Computational redesign of a 73-residue minibinder against bacterial thioredoxin

The target is thioredoxin from Bacteria; the sequence shown may be one domain of it.

Target sequence: MTDTQQIITLNQDNFDSTISQGVTLVDFYADWCGPCRMLTPVLEEIVKVMAGKLRVGKVDIDANQKIAGTFSVTSVPTMILFKDGKEVNRLVGLRDLDGLKQFVSTVI

Starting binder sequence: MFRVERSGKFYNVFYRDRRSGIRDLLVGNVMDDGTFEHALTEFGRKQYRKYDIDAILRRARRAARRYLRRALQ

Co-folded model of the target and the binder:
Amino acid sequence: MTDTQQIITLNQDNFDSTISQGVTLVDFYADWCGPCRMLTPVLEEIVKVMAGKLRVGKVDIDANQKIAGTFSVTSVPTMILFKDGKEVNRLVGLRDLDGLKQFVSTVI
Amino acid sequence: MFRVERSGKFYNVFYRDRRSGIRDLLVGNVMDDGTFEHALTEFGRKQYRKYDIDAILRRARRAARRYLRRALQ
């Protein structure tokens, strides 16, 4: 059952299960990261546009250091695209809606 | 060396150092109001601890300012 039109808050309790099946875009962010906040409306729009095709989640790297370390997140924002539990691509830095659409289209 | 990448109204600032193998390290962004914000996590700062990160960020801010002046004419 595909989740609806919300960005999922991810942590160590739900990260593995959330990315395990289908295509999931994960946004790694931090509270001190002003540019990360600029990405939020773009993510909200991609959730709507790609409803049923893409799950979107976000990870606070300060609250989830083990997850951030596992994926070697050196800069924020970093977006990682997962397919069936495996990282298939990543995108570092801010993107607008068209750029993000192009990015996720490589998988869906 | 710095590369400024535009994506719509957003600007990403990458650092490159061929001697150390750094290809494109995101060090900052230019916000939509023109301000520069750094991007490195604590993990990233530790990975590049041999570099003078503060100097790199000052240089990145200057590179971003130069780029924006040209973009605005």

Structures and outcomes alike are computed from modelled complexes, not measured, so whether any of these designs really binds is unknown.

The first round makes the replacements Leu26Met/Leu40Pro in the starting design, which serves as the parent. Leu26, on the binder's third strand, lies against the target's Ser75, Val92 and Gly93, and its backbone hydrogen-bonds to Ser75. Leu40, in a loop, only grazes Trp32, Thr74 and Ser75 of the target. The pair is predicted to be strongly harmful, and the parent stays. Met26 still reaches Ser75 and Val92 but loses Gly93 and the backbone hydrogen bond, while Pro40 touches what Leu40 did. The lost bond is a plausible cause, though the two replacements cannot be separated.

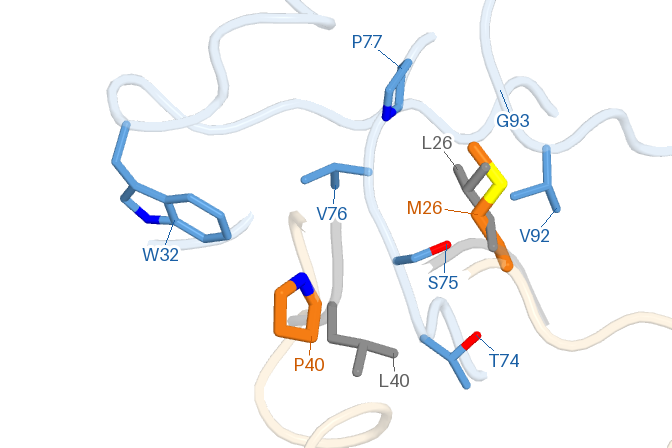
Close-up of Leu26Met/Leu40Pro with target residues Trp32, Thr74, Ser75, Val76, Pro77, Val92 and Gly93; the old side chains are gray, the new ones orange and the target's residues blue. Throughout, dashed lines are the polar contacts of just the one model drawn; a bond that most other predictions lack is treated as absent in the text.

The next round tests Phe10Leu/Thr41Phe. The binder's Phe10, on strand 2, sits against the target's Met38, Val42, Leu94 and Arg95. Thr41, in a loop, nestles among Ile61, Val73, Thr74, Ser75 and Val76 of the target; its side chain hydrogen-bonds to the backbone of Val73 and Thr74, and its own backbone pairs with that of Thr74. This combination is predicted to be strongly harmful and is dropped. The model gives no dependable placement, so new contacts cannot be read. One likely factor is that phenylalanine has no polar group to replace threonine's side-chain hydrogen bonds.

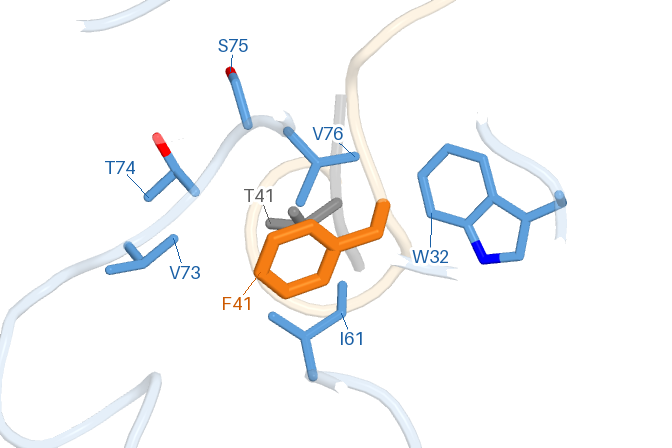
Close-up of Thr41Phe with target residues Trp32, Ile61, Val73, Thr74, Ser75 and Val76.

Ser7Ala/Leu25Phe/Thr41Leu follows, on the same parent. The binder's Ser7, on strand 1, rests on the target's Arg95 and hydrogen-bonds through its side chain to the backbone of Asp96. Leu25, on strand 3, makes slight contact with Thr74 and Ser75, and Thr41 has the contacts already described. The trio is predicted to be strongly harmful, and the parent is kept. Again the modelled interface is too uncertain to interpret. Leucine at 41 is nonpolar and cannot make threonine's side-chain hydrogen bonds, which may contribute.

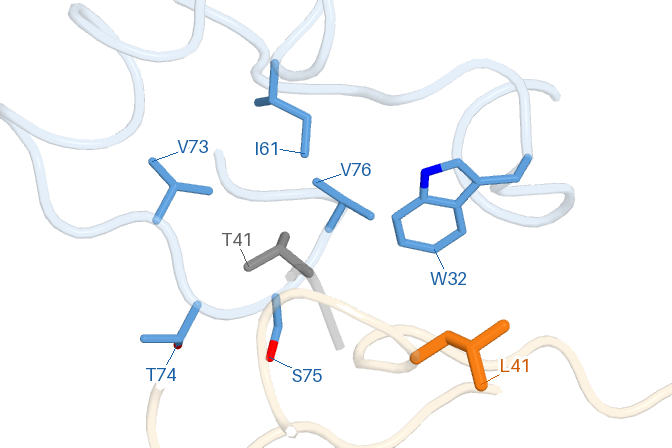
Close-up of Thr41Leu, laid onto the earlier design's pose, with target residues Trp32, Ile61, Val73, Thr74, Ser75 and Val76.

The following round combines Leu26Phe/Thr41Asp, at two binder positions that both meet the target's Ser75. It is predicted to be harmful, and neither replacement is carried forward. Phe26 spreads over the target's Pro35, Val76, Pro77, Val92 and Gly93, but the backbone hydrogen bond to Ser75 disappears. Asp41 touches only Trp32 and has none of threonine's hydrogen bonds. The wider contact from the larger ring apparently does not make up for these losses, and a charged side chain is probably a poor substitute for threonine here.

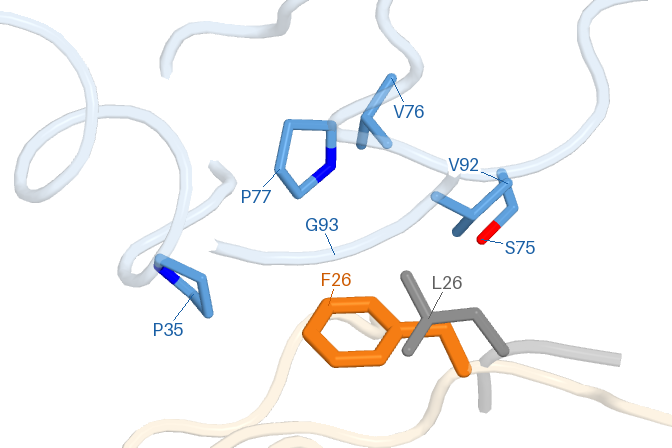
Close-up of Leu26Phe with target residues Pro35, Ser75, Val76, Pro77, Val92 and Gly93.

Asn29Gln/Thr41Ser/Phe43Gln is tried next. On the binder, Asn29 (strand 3) contacts the target's Pro35 and Leu94, and Phe43 (helix 1) covers Ser72 and Thr74. The set is predicted to be harmful, so the parent stands. Gln29 keeps Pro35 and hydrogen-bonds to the backbone of Leu94. Ser41 retains threonine's hydrogen bonds but contacts little beyond Thr74, and Gln43 merely brushes Ala68, Gly69, Ser72 and Val73. A likely reason is the loss of nonpolar surface at 41 and 43, since serine lacks threonine's methyl group and glutamine is polar.

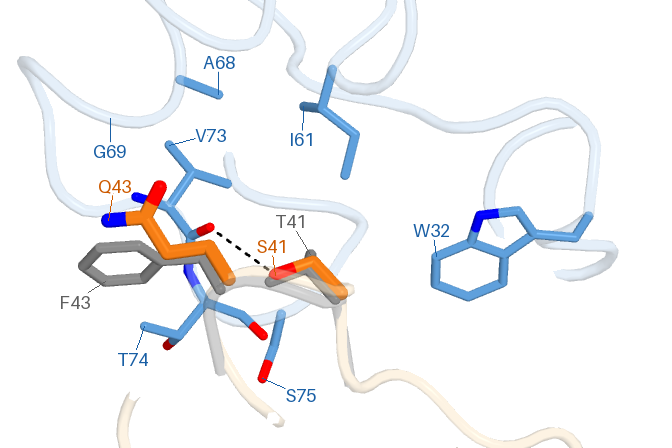
Close-up of Thr41Ser/Phe43Gln with target residues Trp32, Ile61, Ala68, Gly69, Val73, Thr74 and Ser75.

Three central binder positions change together in Phe10Met/Leu26Asn/Thr41Asn. Phe10 covers Met38 and its neighbours on the target, Leu26 covers Val92 and Gly93, and Thr41 holds the 73–76 loop. The result is predicted to be strongly harmful and is discarded. No reliable interface remains from which to read contacts. Asparagine at 26 puts a polar group where leucine offered a nonpolar one to Val92, a plausible part of the problem.

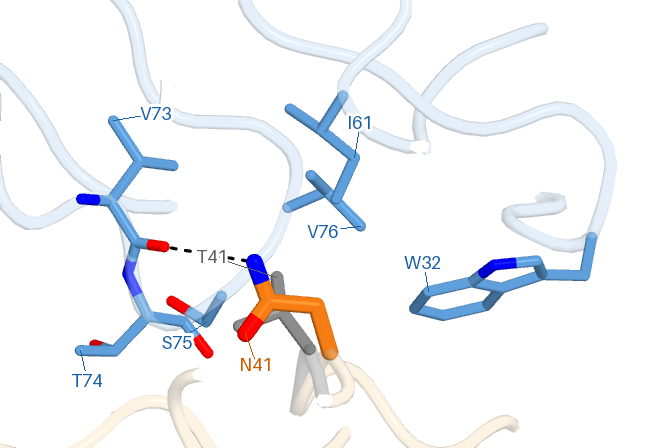
Close-up of Thr41Asn with target residues Trp32, Ile61, Val73, Thr74, Ser75 and Val76.

Met31His/Leu40Asn/Phe43Leu comes next. The binder's Met31, on strand 3, lies against the target's Gly34, Pro35 and Met38; Leu40 and Phe43 have the contacts given above. Together these replacements are predicted to be strongly harmful, leaving the parent unchanged. The modelled pose is not trustworthy enough to show what the new residues touch. Histidine is more polar than methionine and may suit Pro35 and Met38 less well, but the round does not isolate it.

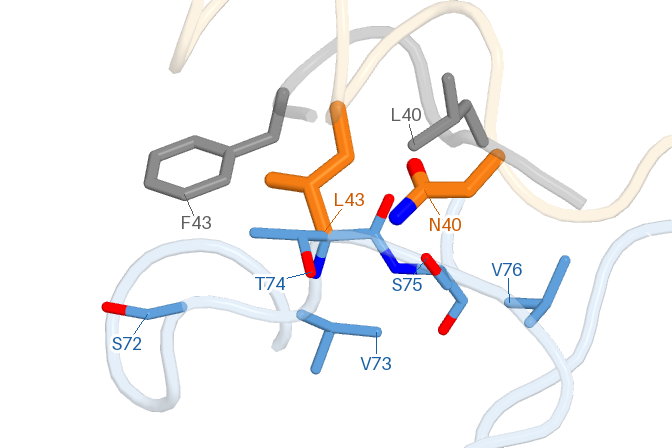
Close-up of Phe43Leu/Leu40Asn, laid onto the earlier design's pose, with target residues Ser72, Val73, Thr74, Ser75 and Val76.

The next round places threonine twice, as Leu26Thr/Glu37Thr. Leu26 is the binder's contact to Ser75, Val92 and Gly93, while Glu37, on strand 4, leans on the target's Pro35. The pair is predicted to be strongly harmful and goes no further. Here too, the position of the binder is unresolved. Threonine is smaller and more polar than leucine, so weaker nonpolar contact at 26 is a reasonable guess.

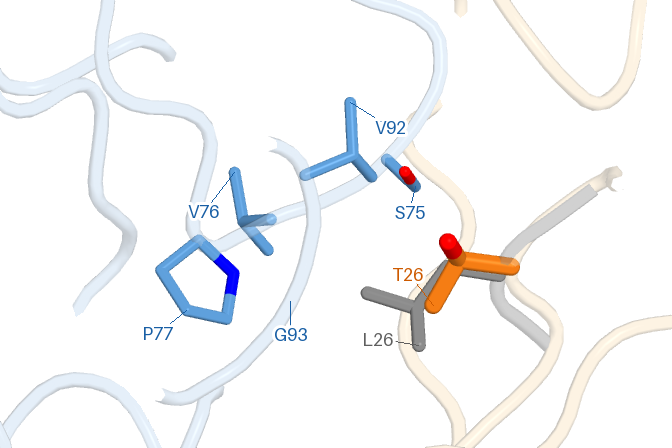
Close-up of Leu26Thr with target residues Ser75, Val76, Pro77, Val92 and Gly93.

Glu37Phe/Ala39Glu/Leu40Phe alters three neighbouring binder residues. Ala39, in the loop after strand 4, pairs backbone to backbone with the target's Val76; Glu37 and Leu40 make only the modest contacts noted earlier. The trio is predicted to be harmful, and the parent remains. Phe37 gains Trp32 and Cys33 alongside Pro35, and Phe40 still grazes Trp32 and Thr74. Glu39, however, turns to Trp32 and loses the backbone pairing, and Leu26 loses its hydrogen bond to Ser75. Glutamate's greater size and charge may disturb this spot.

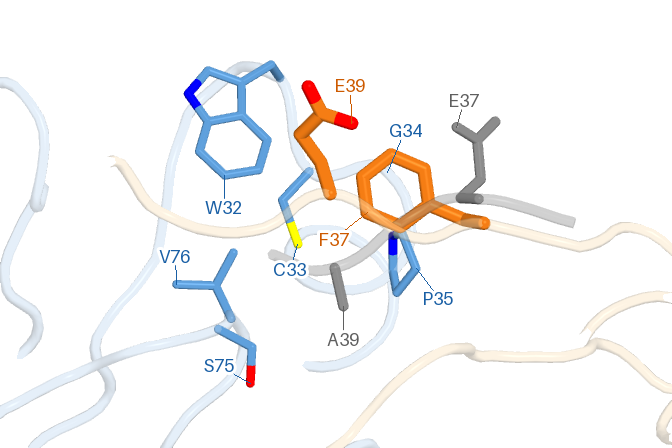
Close-up of Glu37Phe/Ala39Glu with target residues Trp32, Cys33, Gly34, Pro35, Ser75 and Val76.

Then comes Met31Tyr/Ala39Val/Leu40Met, starting from Met31 against Gly34, Pro35 and Met38, Ala39 paired with Val76, and Leu40 at the edge of the contact. It is predicted to be harmful, and nothing is carried forward. Tyr31 touches only Met38. Val39 keeps the backbone pairing and adds Pro35, and Met40 changes little. Elsewhere the binder's His38 comes away from the target's Trp32 and Thr41 from Val76. The contacts suggest several small losses rather than one clear cause.

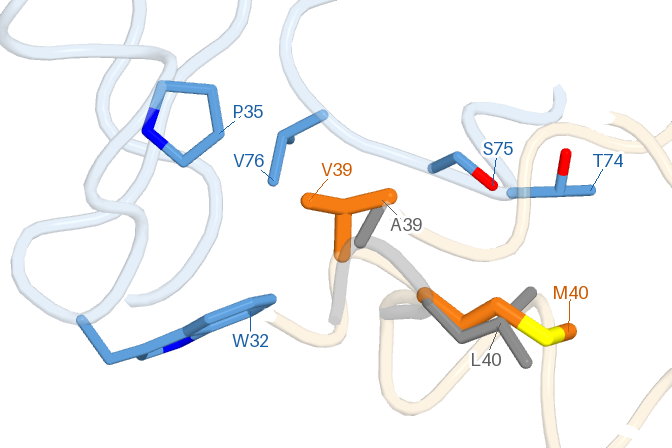
Close-up of Ala39Val/Leu40Met with target residues Trp32, Pro35, Thr74, Ser75 and Val76.

Asn29Phe/Phe43Pro/Ala55Arg is the next set. Asn29 touches the target's Pro35 and Leu94, Phe43 covers Ser72 and Thr74, and Ala55, on the binder's second helix, has no steady contact with the target. The set is predicted to be harmless, with no real change in either direction, and the parent is retained. Phe29 adds Pro77 to its partners, Pro43 barely meets Val73, and Arg55 stays clear of the target. The larger aromatic contact at 29 may offset what is lost at 43.

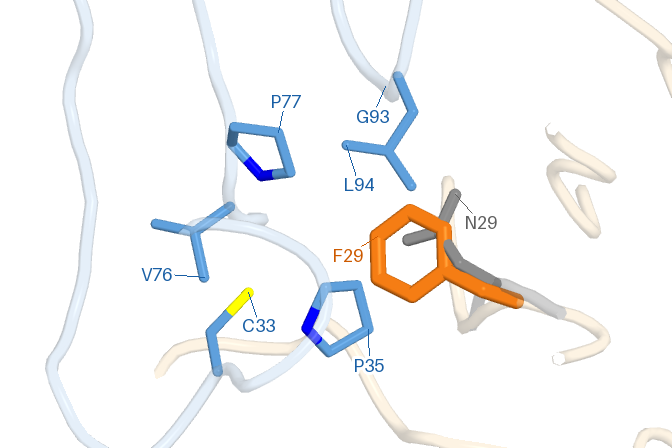
Close-up of Asn29Phe with target residues Cys33, Pro35, Val76, Pro77, Gly93 and Leu94.

Ser7Val/Glu42Arg returns to the first strand. Ser7 contacts Arg95 and hydrogen-bonds to the backbone of Asp96, while Glu42, at the start of the binder's helix 1, has no steady partner. The pair is predicted to be helpful, and both replacements enter the new parent. Val7 gives up the side-chain hydrogen bond but lies against Leu94, Arg95 and Asp96; Arg42 just reaches Gln65. Valine's larger nonpolar side chain probably suits Leu94, although Arg42 may share the credit.

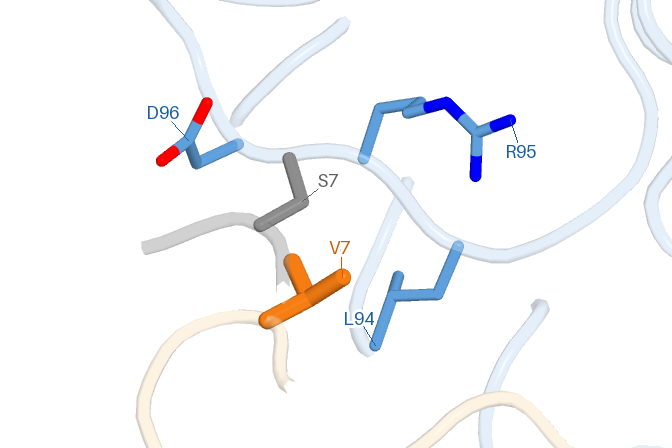
Close-up of Ser7Val with target residues Leu94, Arg95 and Asp96.

On this new parent, the replacements are Phe10Gln/Leu25Glu/Ala39Thr. Phe10 now rests on Met38 and Leu94, Leu25 skims Thr74 and Ser75, and Ala39 still pairs with Val76. The trio is predicted to be strongly harmful, and the parent holds. Gln10 meets the same two target residues, Glu25 hydrogen-bonds to Thr74, and Thr39 keeps the backbone pairing, yet Met31 loses Gly34 and Pro35. Polar glutamine is probably a weaker match than an aromatic ring for Met38 and Leu94.

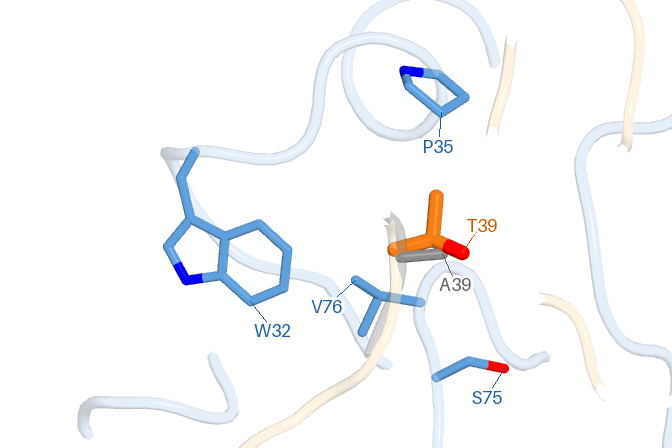
Close-up of Ala39Thr with target residues Trp32, Pro35, Ser75 and Val76.

Asn29His/Phe43Val/Ile53Leu is applied to the same parent. There Asn29 contacts Pro35, Phe43 lies against Gly69, Ser72 and Thr74, and Ile53, on helix 2, does not steadily touch the target. The set is predicted to be helpful, and all three replacements are carried forward. His29 keeps Pro35, Val43 moves onto Ala68, Ser72 and Val73, and Leu53 remains away from the interface. Compact, nonpolar valine seems well suited to Ala68 and Val73, but its share of the gain is not isolated.

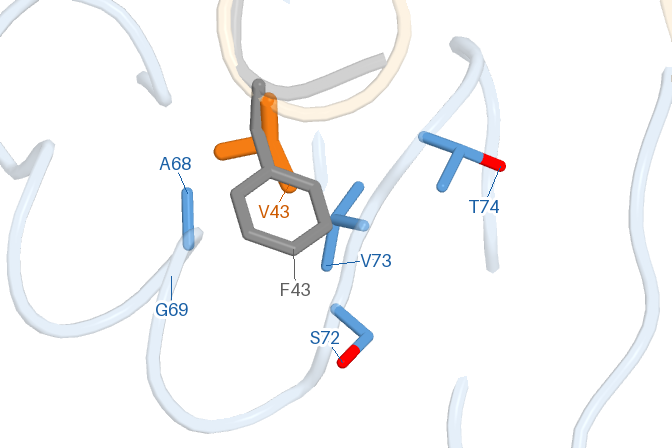
Close-up of Phe43Val with target residues Ala68, Gly69, Ser72, Val73 and Thr74.

Phe10Tyr/Lys50Arg starts from Phe10 against Met38 and Leu94, and from Lys50, a loop residue without steady target contact. This pair is predicted to be harmless, and the parent is left as it is. Tyr10 keeps both partners and adds Pro35, while Met31 loses Gly34 and Pro35; Arg50 remains out of contact. Tyrosine preserves the aromatic ring, which may be why the change is tolerated.

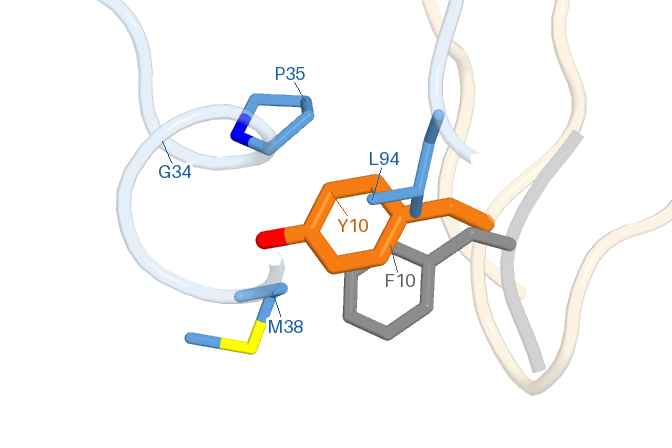
Close-up of Phe10Tyr with target residues Gly34, Pro35, Met38 and Leu94.

Asn12Leu/Leu26Val then changes two strand positions. The binder's Asn12 touches the target's Gly93 and hydrogen-bonds through its side chain to the backbone of Leu94; Leu26 has its original contacts. The pair is predicted to be harmful and is set aside. Leu12 keeps only Gly93, and Val26 keeps its backbone bond to Ser75 but contacts only Val92. His29 picks up a hydrogen bond to the backbone of Leu94, yet the salt bridge between the binder's Glu5 and the target's Arg95 is lost. Nonpolar leucine cannot replace asparagine's hydrogen bond, a likely part of the cost.

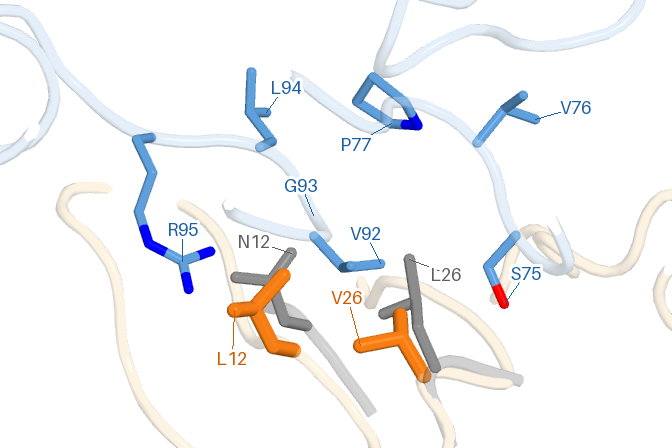
Close-up of Leu26Val/Asn12Leu with target residues Ser75, Val76, Pro77, Val92, Gly93, Leu94 and Arg95.

The best design is therefore the parent of that last round, carrying Ser7Val/Asn29His/Glu42Arg/Phe43Val/Ile53Leu. Together these replacements are predicted to be greatly helpful relative to the starting design.

Final binder sequence: MFRVERVGKFYNVFYRDRRSGIRDLLVGHVMDDGTFEHALTRVGRKQYRKYDLDAILRRARRAARRYLRRALQ

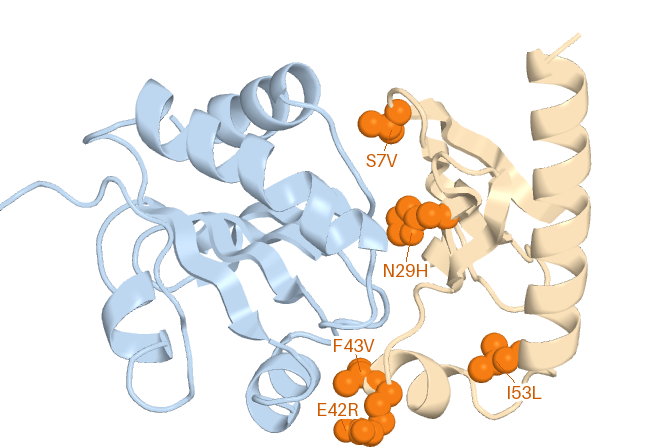
The whole final complex, with the target pale blue, the binder pale orange and the side chains that differ from the start shown as orange spheres.

The predictions favor a binder that grips thioredoxin's 73–76 loop with a small side chain both polar and nonpolar. Thr41 does this, and all five substitutes appear in harmful rounds, always with other changes. Leu26 belongs beside Val92 and Gly93, with its backbone bonded to Ser75; larger, smaller and more polar substitutes all fall in harmful combinations. Position 10 favors an aromatic ring against Met38 and Leu94, since tyrosine is tolerated while leucine, methionine and glutamine appear only in harmful sets. Near Leu94 and Arg95, valine at 7, asparagine at 12 and the acidic Glu5 look suitable. Valine at 43 appears to suit Ala68 and Val73, while position 29 seems more permissive. Keeping Met31 near Pro35 and a small Ala39 paired with Val76 is the cautious choice. What to avoid is charge at 41, polar replacements at 10 or 26, and anything that costs the backbone bonds to Ser75 and Val76. Because every round combined replacements, these remain predicted preferences, not proven rules for single residues.